# Reshaping a two-helix binder against a BAR domain protein, one round at a time

The target was a BAR domain-containing protein from Diptera, and the binder was a 66-residue minibinder.

Target sequence: MPDFDVKKFVKGAGSTLSRVVQLTEEKLGTSEKTEMDARFEHLSERSDSAKLWTEKIMRDTEAALIPNPANRVEDFIFEKIEKQKPKRLSNLEYLGLDMIEGGGEFGQDGPYGSALIKVGQAEQKLGSCERDFIGSAGMCFIQPLKKFLEGEMKTITKEKGVLESKRPKEIYEWHNLNLTDRLK

Starting binder sequence: MRKLVKKELSSYKTTFESLYEFFMAFLKFFPNPDDKKRLKKSFKKFEKSFKELEEAFDDVIDELEK

In silico complex, binder last:
């Protein structure tokens, strides 16, 4: 698989879009409209693919930054019971805090209470470190991808949409019919 | 009991190790020395706290098996 270069793709897409606009503003013959339509269709497919997979990878990475399945189950439960998450502590931090408090209620000198406190303290600390790691990963990965999607890709998508509204309807319908027959 | 706890803890740790390796690979394509240093430091803190949790579980299990 060839390497995907975000900067090269953006420059190539921008150059292609500018060329398509320039050819559209010049008086065009029928054969030039067919060539421009093919170039535009290739750009559109490549642009859609880049946006789709960048969004998927970003969202899947955000989901993967949740450290274990129990955290995802808790998010679902809070959503279902409509309970707000005011502190945004990790699930391990909540677990650790509850274990510490519960351990105190059972008796810190007893075998069960002392075990809850000991493990709870370790779980609270691990949850804090987990949250810090997730935050660091977000800064180094999610932020650059979000900037790309909200910046360069949004501009390309807008310009592509403008060009689509100006294309002759007859050429568009002809391409749709041919594409449908080929997918069968 | 000890074996089951070790298995679940190992799976949890492996998930974070995989995430760390993924983000380190990403930084080869989008270099940022500050982000690389911050990510390494936070992952080291995670590894230390994970070891402390393993020790806490071992201590509790030792006590229960007396």
């Amino acid at each position: 698989m060839p390497d995907f270069d975000v900067k090269k793709f953006v420059k190539g897409a921008g150059s292609t879009l500018s060329r398509v606009v320039q050819l559209t503003e010049e008086k065009l013959g029928t054969s030039e409209k067919t060539e421009m339509d093919a170039r535009f269709e290739h750009l559109s497919e490549r642009s859609d693919s880049a946006k789709l997979w960048t969004e998927k990878i970003m969202r899947d990475t955000e989901a993967a930054l949740i450290p274990n399945p129990a955290n995802r189950v808790e998010d679902f439960i809070f959503e279902k019971i409509e309970k707000q998450k005011p502190k945004r502590l990790s699930n391990l931090e909540y677990l650790g805090l509850d274990m510490i408090e519960g351990g105190g209620e059972f008796g810190q000198d007893g075998p069960y209470g002392s075990a809850l406190i000991k493990v709870g303290q370790a779980e609270q600390k691990l949850g804090s470190c987990e949250r810090d790691f997730i935050g660091s990963a977000g800064m180094c990965f999610i932020q650059p991808l979000k900037k790309f999607l909200e910046g360069e890709m949004k501009t390309i998508t807008k310009e592509k949409g403008v060009l689509e509204s100006k294309r002759p309807k007859e050429i568009y319908e002809w391409h749709n019919l041919n594409l449908t027959d080929r997918l069968k | 009991m000890r074996k089951l706890v070790k298995k679940e803890l190992s799976s949890y740790k492996t998930t974070f190790e995989s995430l760390y390796e993924f983000f380190m690979a990403f930084l080869k394509f989008f270099p940022n020395p500050d982000d690389k240093k911050r990510l390494k430091k936070s992952f080291k803190k995670f590894e230390k706290s994970f070891k402390e949790l393993e020790e806490a579980f071992d201590d509790v299990i030792d006590e229960l098996e007396k």

Every structure and every effect described here was computed by a prediction model, not measured, and real binding may differ.

## Aspartate 34 to glutamate, with aspartate 35 to serine

The first round made two replacements at the start of the binder's second helix. Asp34 had no steady contact with the target. Its neighbor Asp35 lay against the target's Cys140.

Scoring the double replacement suggests better binding to the target, so both changes went into the baseline.

Glu34 still touched nothing steadily, and Ser35 kept the contact with Cys140. Nearby, the binder's Leu39 now reached Cys140 as well, and its Ser42 formed a hydrogen bond with the target's Ser136. A likely reason is that a small neutral serine suits the uncharged Cys140 better than a carboxylate does, though the pair was never split.

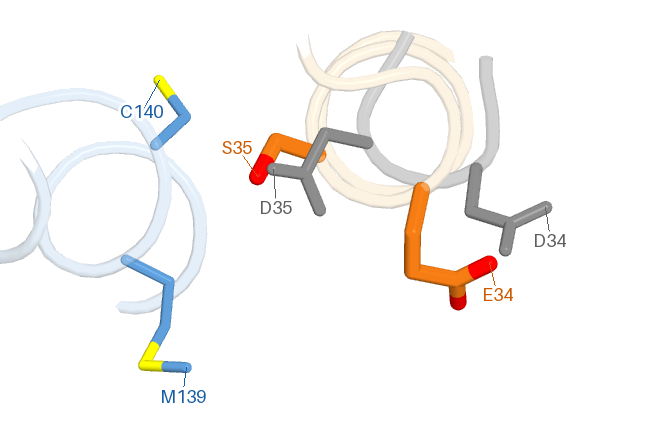
Aspartate 34 to glutamate and aspartate 35 to serine near the target's Met139 and Cys140, with the old side chains in gray, the new ones in orange and the target's residues in blue. Here and below, any dashes link polar atoms that lie close in one sampled model; some don't hold up in repeat predictions, and the text doesn't count them.

## Leucine 39 to glutamate

Leu39 sits one turn further along helix 2. In the baseline it lay against four target residues: Phe133, Ser136, Ala137 and Cys140.

In the leucine 39 to glutamate variant, the predicted interaction with the target was severely weakened, and the baseline kept its leucine.

The model could not place Glu39 with confidence, so there were no new contacts to read. The probable cause is charge: a carboxylate had replaced an oily side chain in a largely uncharged patch, with nothing positive among those four neighbors to pair with it.

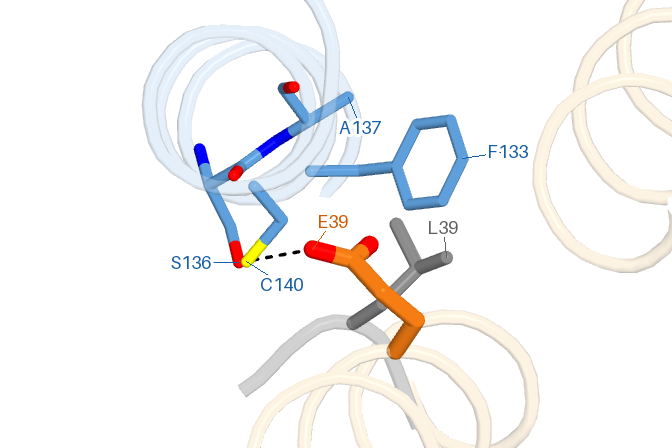
Leucine 39 to glutamate near the target's Phe133, Ser136, Ala137 and Cys140.

## Phenylalanine 46 to serine

Phe46, in the middle of helix 2, rested its ring against the target's Leu126.

Phenylalanine 46 to serine in the binder is expected to lower affinity for the target, and by a large margin. The baseline stayed as it was.

Again the model gave no trustworthy placement. Serine is small and polar, so it probably could not replace the apolar surface that the ring had offered to Leu126.

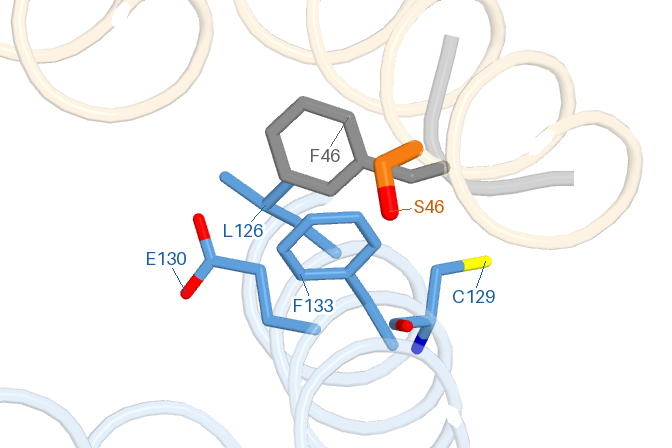
Phenylalanine 46 to serine near the target's Leu126, Cys129, Glu130 and Phe133.

## Tyrosine 20 to tryptophan, with leucine 53 to tyrosine and phenylalanine 57 to tryptophan

This round enlarged three side chains at once. Tyr20, on helix 1, touched the target's Phe133. On helix 2, Leu53 touched Ala122 and Glu123, and Phe57 touched Val119.

Following this triple replacement, the binder is predicted to bind the target more weakly, and none of the three was kept.

The contacts at the replaced positions looked healthy. Trp20 and Trp57 kept their partners, while Tyr53 added Leu126 and a hydrogen bond to Glu123. The losses were elsewhere: Leu39 let go of Cys140, Ser42 lost its hydrogen bond to Ser136, and Glu52 lost a contact with Lys125. Perhaps the extra bulk shifted the helices slightly, but the round cannot say which replacement was responsible.

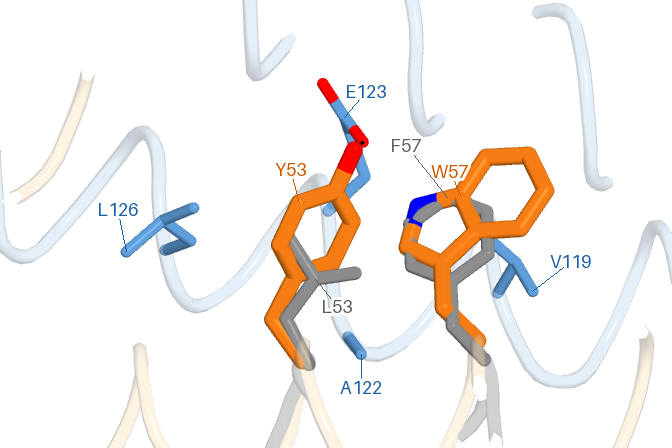
Leucine 53 to tyrosine and phenylalanine 57 to tryptophan near the target's Val119, Ala122, Glu123 and Leu126.

## Phenylalanine 30 to tyrosine

Phe30 sits in the loop between the helices, where it touched the target's Val6 and Pro144. The replacement kept the ring and added a hydroxyl.

Scoring phenylalanine 30 to tyrosine suggests better binding to the target, and Tyr30 joined the baseline.

Tyr30 held both old contacts and added the target's Lys7. The binder's Arg38 also picked up Met139, while Phe23 lost Cys140 and Phe26 lost Pro144. The single change makes the credit clear. The likely reason is that tyrosine keeps the aromatic surface and offers a polar tip, which is more at home beside a lysine.

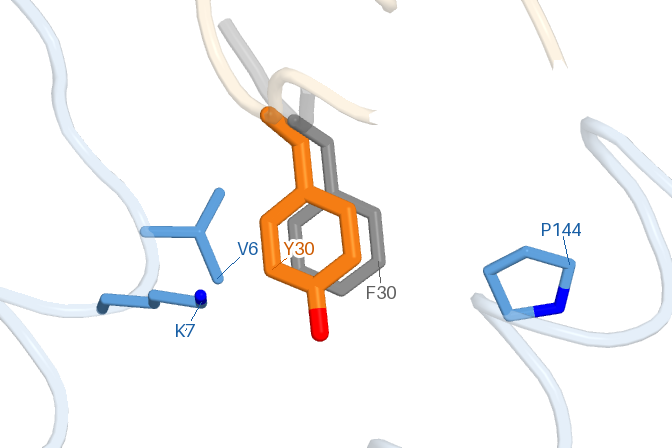
Phenylalanine 30 to tyrosine near the target's Val6, Lys7 and Pro144.

## Tyrosine 12 to tryptophan, with phenylalanine 46 to glutamate

Tyr12, on helix 1, touched the target's Leu126 and made a hydrogen bond to Glu130. Phe46 was back under test, still resting on Leu126.

In this double variant, the predicted interaction with the target was greatly weakened, and the baseline did not change.

Trp12 touched Leu92 and Leu126 but no longer had the hydrogen bond to Glu130. Glu46 lost Leu126 and ended up close to Glu130, a residue of the same charge. Repulsion between the two carboxylates is a reasonable explanation, although the tryptophan may have contributed.

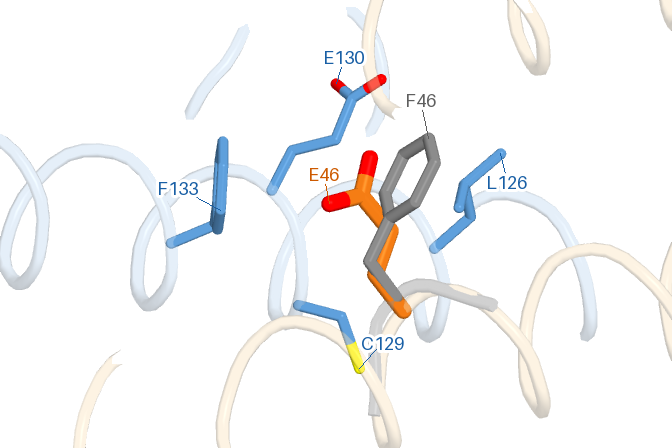
Phenylalanine 46 to glutamate near the target's Leu126, Cys129, Glu130 and Phe133.

## Phenylalanine 26 to methionine

Phe26, toward the end of helix 1, lay against the target's Phe141 and Leu145. Methionine is also hydrophobic, but it is flexible and has no ring.

Phenylalanine 26 to methionine in the binder is expected to lower affinity for the target substantially, so Phe26 remained.

Met26 had no steady contact with the target at all. Phe23 also lost Phe133, and Ser42 lost its hydrogen bond to Ser136. Oiliness alone was evidently not enough here. The flat, rigid ring was probably what suited Phe141 and Leu145.

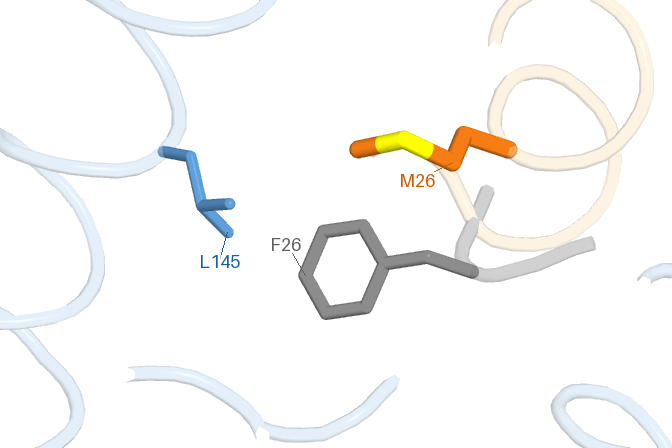
Phenylalanine 26 to methionine near the target's Leu145, with the old binder laid onto the new pose.

## Phenylalanine 29 to methionine, with valine 60 to aspartate

These two replacements were far apart. Phe29, at the end of helix 1, touched Pro2, Asp3 and Phe4 near the start of the target chain. Val60, late in helix 2, touched Ala115.

Following the pair, the binder is predicted to bind the target much more weakly. Neither was carried forward.

Neither new side chain was placed with confidence. One plausible factor is the charge that Asp60 brought to a spot where valine had met an alanine, but the loss of the ring at 29 could matter just as much.

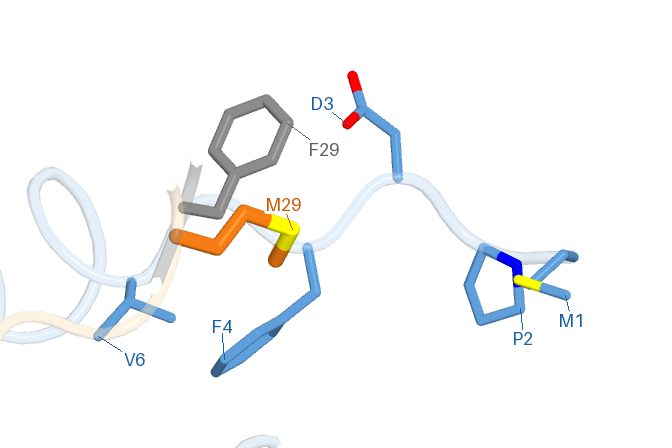
Phenylalanine 29 to methionine near the target's Met1, Pro2, Asp3, Phe4 and Val6.

## Phenylalanine 16 to tyrosine, with tyrosine 20 to phenylalanine and serine 49 to alanine

On helix 1, Phe16 touched the target's Glu130 and Phe133, and Tyr20 touched Phe133. On helix 2, Ser49 sat against Lys125, Leu126 and Cys129. Together, the replacements moved a hydroxyl from position 20 to position 16 and removed another at 49.

Scoring the triple replacement suggests better binding to the target, and all three entered the baseline.

Every old contact at these positions survived. Tyr16 added a hydrogen bond to Glu130, and Phe46 gained a contact with the same glutamate. The new hydroxyl beside a charged, hydrogen-bonding residue is a likely contributor, though this round alone could not divide the credit.

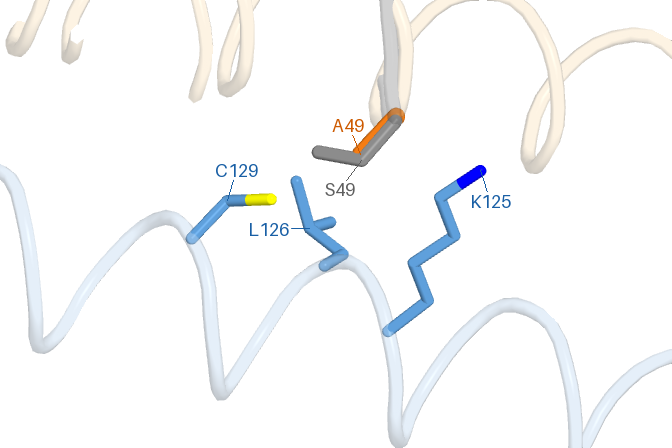
Serine 49 to alanine near the target's Lys125, Leu126 and Cys129.

## Alanine 49 to serine

This round put serine back at position 49 and left Tyr16 and Phe20 in place. Ala49 touched Lys125, Leu126 and Cys129.

In the alanine 49 to serine variant, the predicted interaction with the target was preserved. With no gain to bank, the baseline kept alanine.

Ser49 touched the same three residues. Both side chains are small, which probably explains the tolerance. It also suggests that the previous round's gain came mainly from positions 16 and 20, not 49.

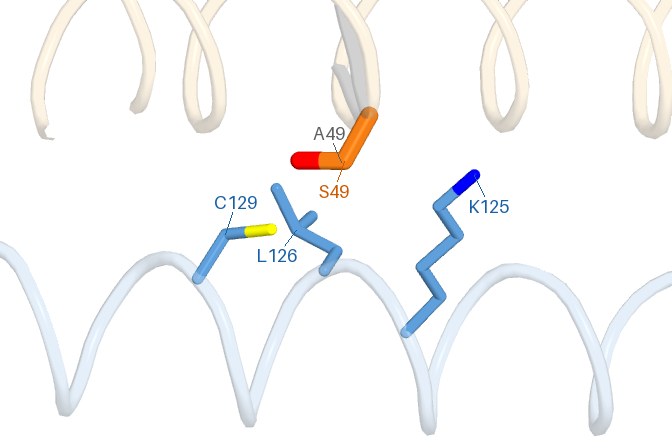
Alanine 49 to serine near the target's Lys125, Leu126 and Cys129.

## Phenylalanine 26 to isoleucine, with phenylalanine 43 to isoleucine

Here two rings were exchanged for branched aliphatic chains. Phe26 touched Phe141 and Leu145, and Phe43, on helix 2, touched Phe133.

The double replacement in the binder is expected to lower affinity for the target by a wide margin, and the baseline held.

No confident placement came back for either isoleucine. Both remain hydrophobic, so the missing aromatic surface is the likelier problem, with the share of each position unknown.

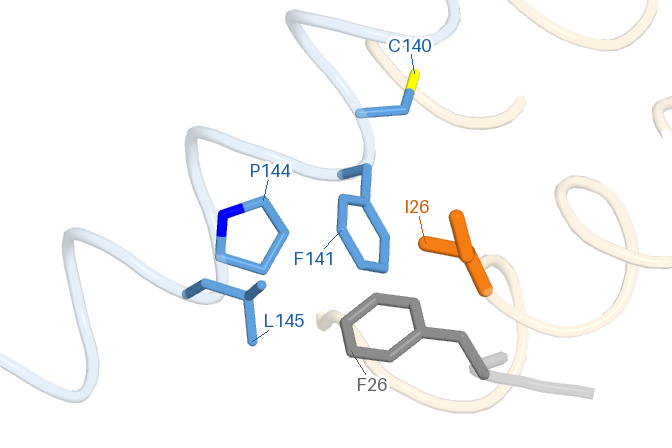
Phenylalanine 26 to isoleucine near the target's Cys140, Phe141, Pro144 and Leu145.

## Tyrosine 12 to tryptophan, with phenylalanine 43 to isoleucine

Both positions had been seen before, in other company. Tyr12 now touched Leu92 and Leu126 and kept its hydrogen bond to Glu130. Phe43 touched Phe133.

Following this pair, the binder is predicted to bind the target far more weakly, and the baseline was left alone.

Trp12 kept both leucines but lost the hydrogen bond to Glu130, as it had earlier. Ile43 still reached Phe133. The lost hydrogen bond is one likely cost, and the smaller, ringless surface at 43 may be another.

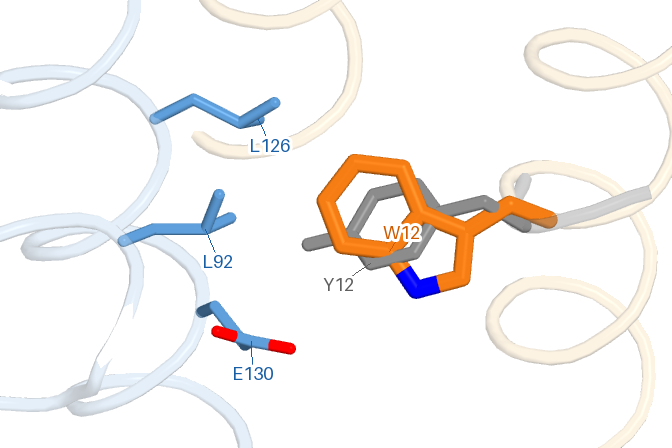
Tyrosine 12 to tryptophan near the target's Leu92, Leu126 and Glu130.

## Lysine 3 to glutamate

Lys3, near the start of helix 1, had no steady contact with the target. The replacement reversed its charge.

Scoring lysine 3 to glutamate suggests unchanged binding to the target, and lysine stayed in the baseline.

Glu3 touched nothing steadily either. With no partner before or after, even a full charge reversal probably had little to act on.

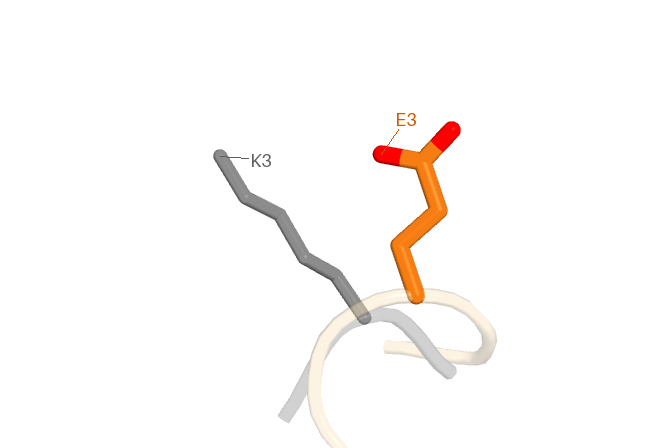
Lysine 3 to glutamate, with the old binder laid onto the new pose and no target residue close enough to be drawn.

## Phenylalanine 20 to leucine, with phenylalanine 23 to glutamine

Both residues are on helix 1. Phe20 touched Phe133. Phe23 was among the best-connected residues, touching Thr61, Leu65, Phe133, Ala137 and Phe141.

In this double variant, the predicted interaction with the target was drastically weakened, and both rings stayed.

The binder settled into a different pose. Leu20 had no steady contact, and Gln23 kept only Phe141. A polar amide in a mostly apolar pocket is a probable cause, but leucine at 20 was never tested alone.

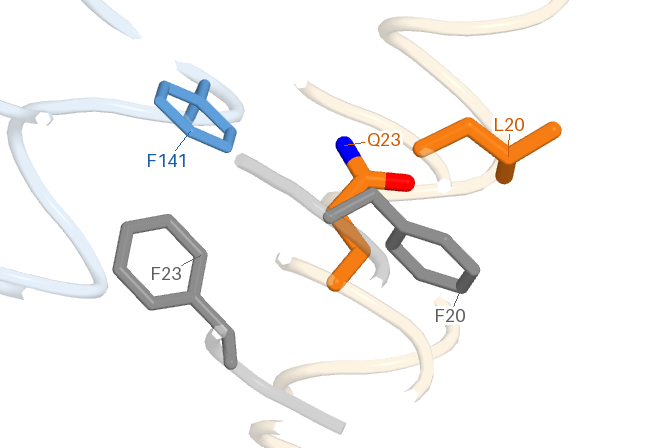
Phenylalanine 23 to glutamine and phenylalanine 20 to leucine near the target's Phe141, with the old binder laid onto the new pose.

## Serine 11 to aspartate, with phenylalanine 26 to tyrosine and serine 42 to threonine

Ser11 touched nothing steadily. Phe26 touched Phe141 and Leu145. Ser42 touched Asp132 and Phe133 and held its hydrogen bond to Ser136.

The triple replacement in the binder is expected to lower affinity for the target, and the baseline was unchanged.

Asp11 remained without contacts. Thr42 kept everything serine had and touched Ser136 more fully. Tyr26, however, lost Leu145, and Phe23 lost Leu65. Placing a hydroxyl in apolar surroundings may be the cost at 26, but the round did not isolate it.

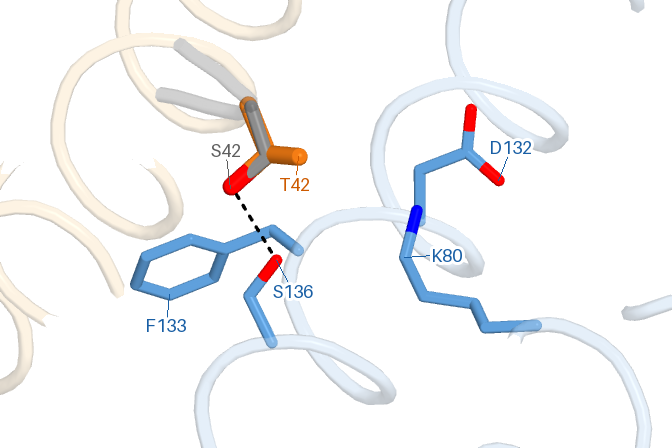
Serine 42 to threonine near the target's Lys80, Asp132, Phe133 and Ser136.

## Leucine 19 to alanine, with alanine 56 to threonine

Both residues sat at the edge of the interface. Leu19, on helix 1, made only marginal contact with Leu65 and Phe133. Ala56, on helix 2, did the same with Lys118, Val119 and Ala122.

Following these replacements, the binder is predicted to bind the target much more weakly, and neither was kept.

The pose changed, leaving Ala19 against Phe141 and Thr56 against Cys129. Such slight original contacts do not explain so large a drop, and the two effects cannot be separated.

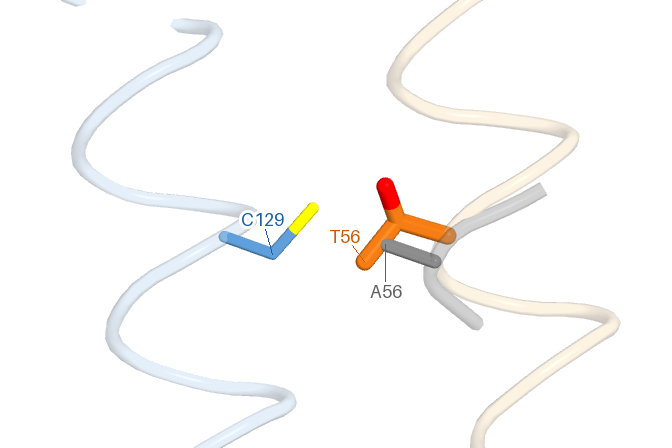
Alanine 56 to threonine near the target's Cys129, with the old binder laid onto the new pose.

## Alanine 56 to valine

Position 56 was then changed alone, from the same faint contacts with Lys118, Val119 and Ala122.

Scoring alanine 56 to valine suggests unchanged binding to the target, and the baseline kept alanine.

Val56 made firm contact with all three residues, and Val60 gained Lys118 and Val119. Against that, Asp59 lost its salt bridge to Lys118. The added hydrophobic contact and the lost charge pairing may simply have offset each other.

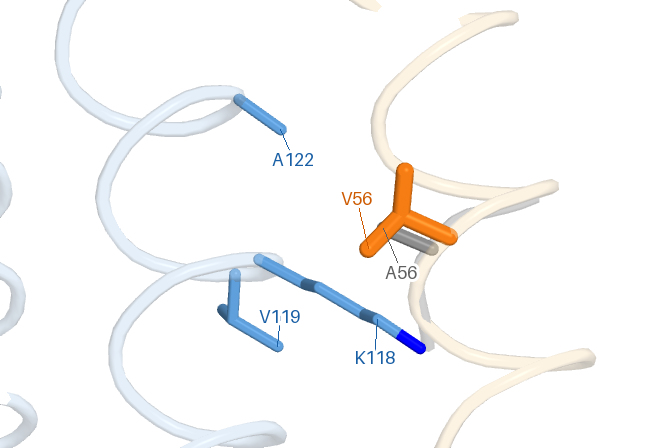
Alanine 56 to valine near the target's Lys118, Val119 and Ala122.

## Phenylalanine 29 to tryptophan, with serine 42 to leucine

Phe29 now touched only Pro2. Ser42 touched Asp132 and Phe133 and had its hydrogen bond to Ser136.

In this double variant, the predicted interaction with the target was strongly weakened, and the baseline stood.

Trp29 moved from Pro2 to Phe4 and Val6. Leu42 still touched Asp132 and Phe133, but it cannot form a side-chain hydrogen bond, and the link to Ser136 disappeared. Arg38 also lost Cys140, and Leu39 lost Ser136. Losing that polar link probably hurt, with the tryptophan's share unknown.

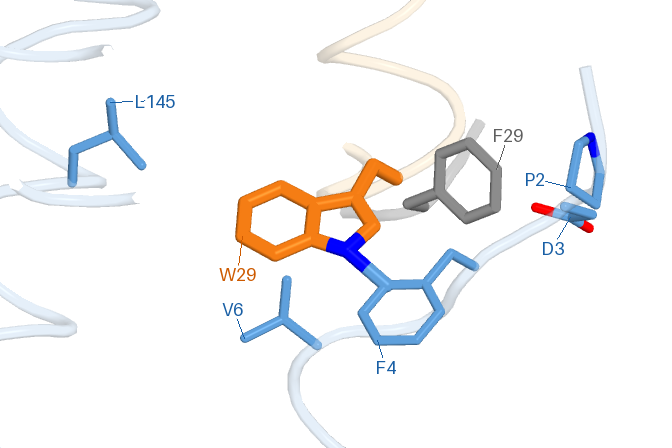
Phenylalanine 29 to tryptophan near the target's Pro2, Asp3, Phe4, Val6 and Leu145.

## The best design

The best design was therefore the baseline set by the round at positions 16, 20 and 49. It carries Tyr16, Phe20, Tyr30, Glu34, Ser35 and Ala49, and it is predicted to bind far better than the starting binder.

Final binder sequence: MRKLVKKELSSYKTTYESLFEFFMAFLKFYPNPESKKRLKKSFKKFEKAFKELEEAFDDVIDELEK

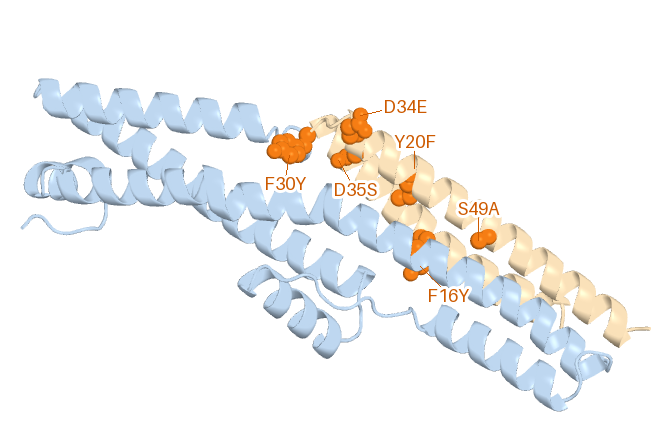
The whole final complex, with the target in pale blue, the binder in pale orange and the side chains that differ from the start as orange spheres.

## What this target wants from a binder

The predictions favor an oily, ring-rich face with a few well-placed polar groups. At position 26, phenylalanine did better than methionine alone, and isoleucine and tyrosine also lost ground in combinations. Position 46 wants phenylalanine against Leu126: serine failed alone, and glutamate failed in a pair. Position 39 wants leucine, not a negative charge. Phenylalanines at 20, 23, 29 and 43 also look worth keeping, though their replacements were tested only in combinations.

Polar groups pay where the target can answer them. Tyrosine at 12 and 16 can hydrogen bond to Glu130, and serine at 42 can do the same with Ser136. Tyrosine at 30 is the clearest single gain, reaching Lys7 while keeping its apolar contacts. Serine at 35 came with a gain, but in a pair.

Some positions are forgiving. Alanine and serine were equivalent at 49, valine matched alanine at 56, and position 3 accepted either charge.

What the predictions advise against is negative charge facing Glu130 or the apolar patch around Leu39, loss of the central rings, and the assumption that a bigger side chain or an extra contact must mean tighter binding.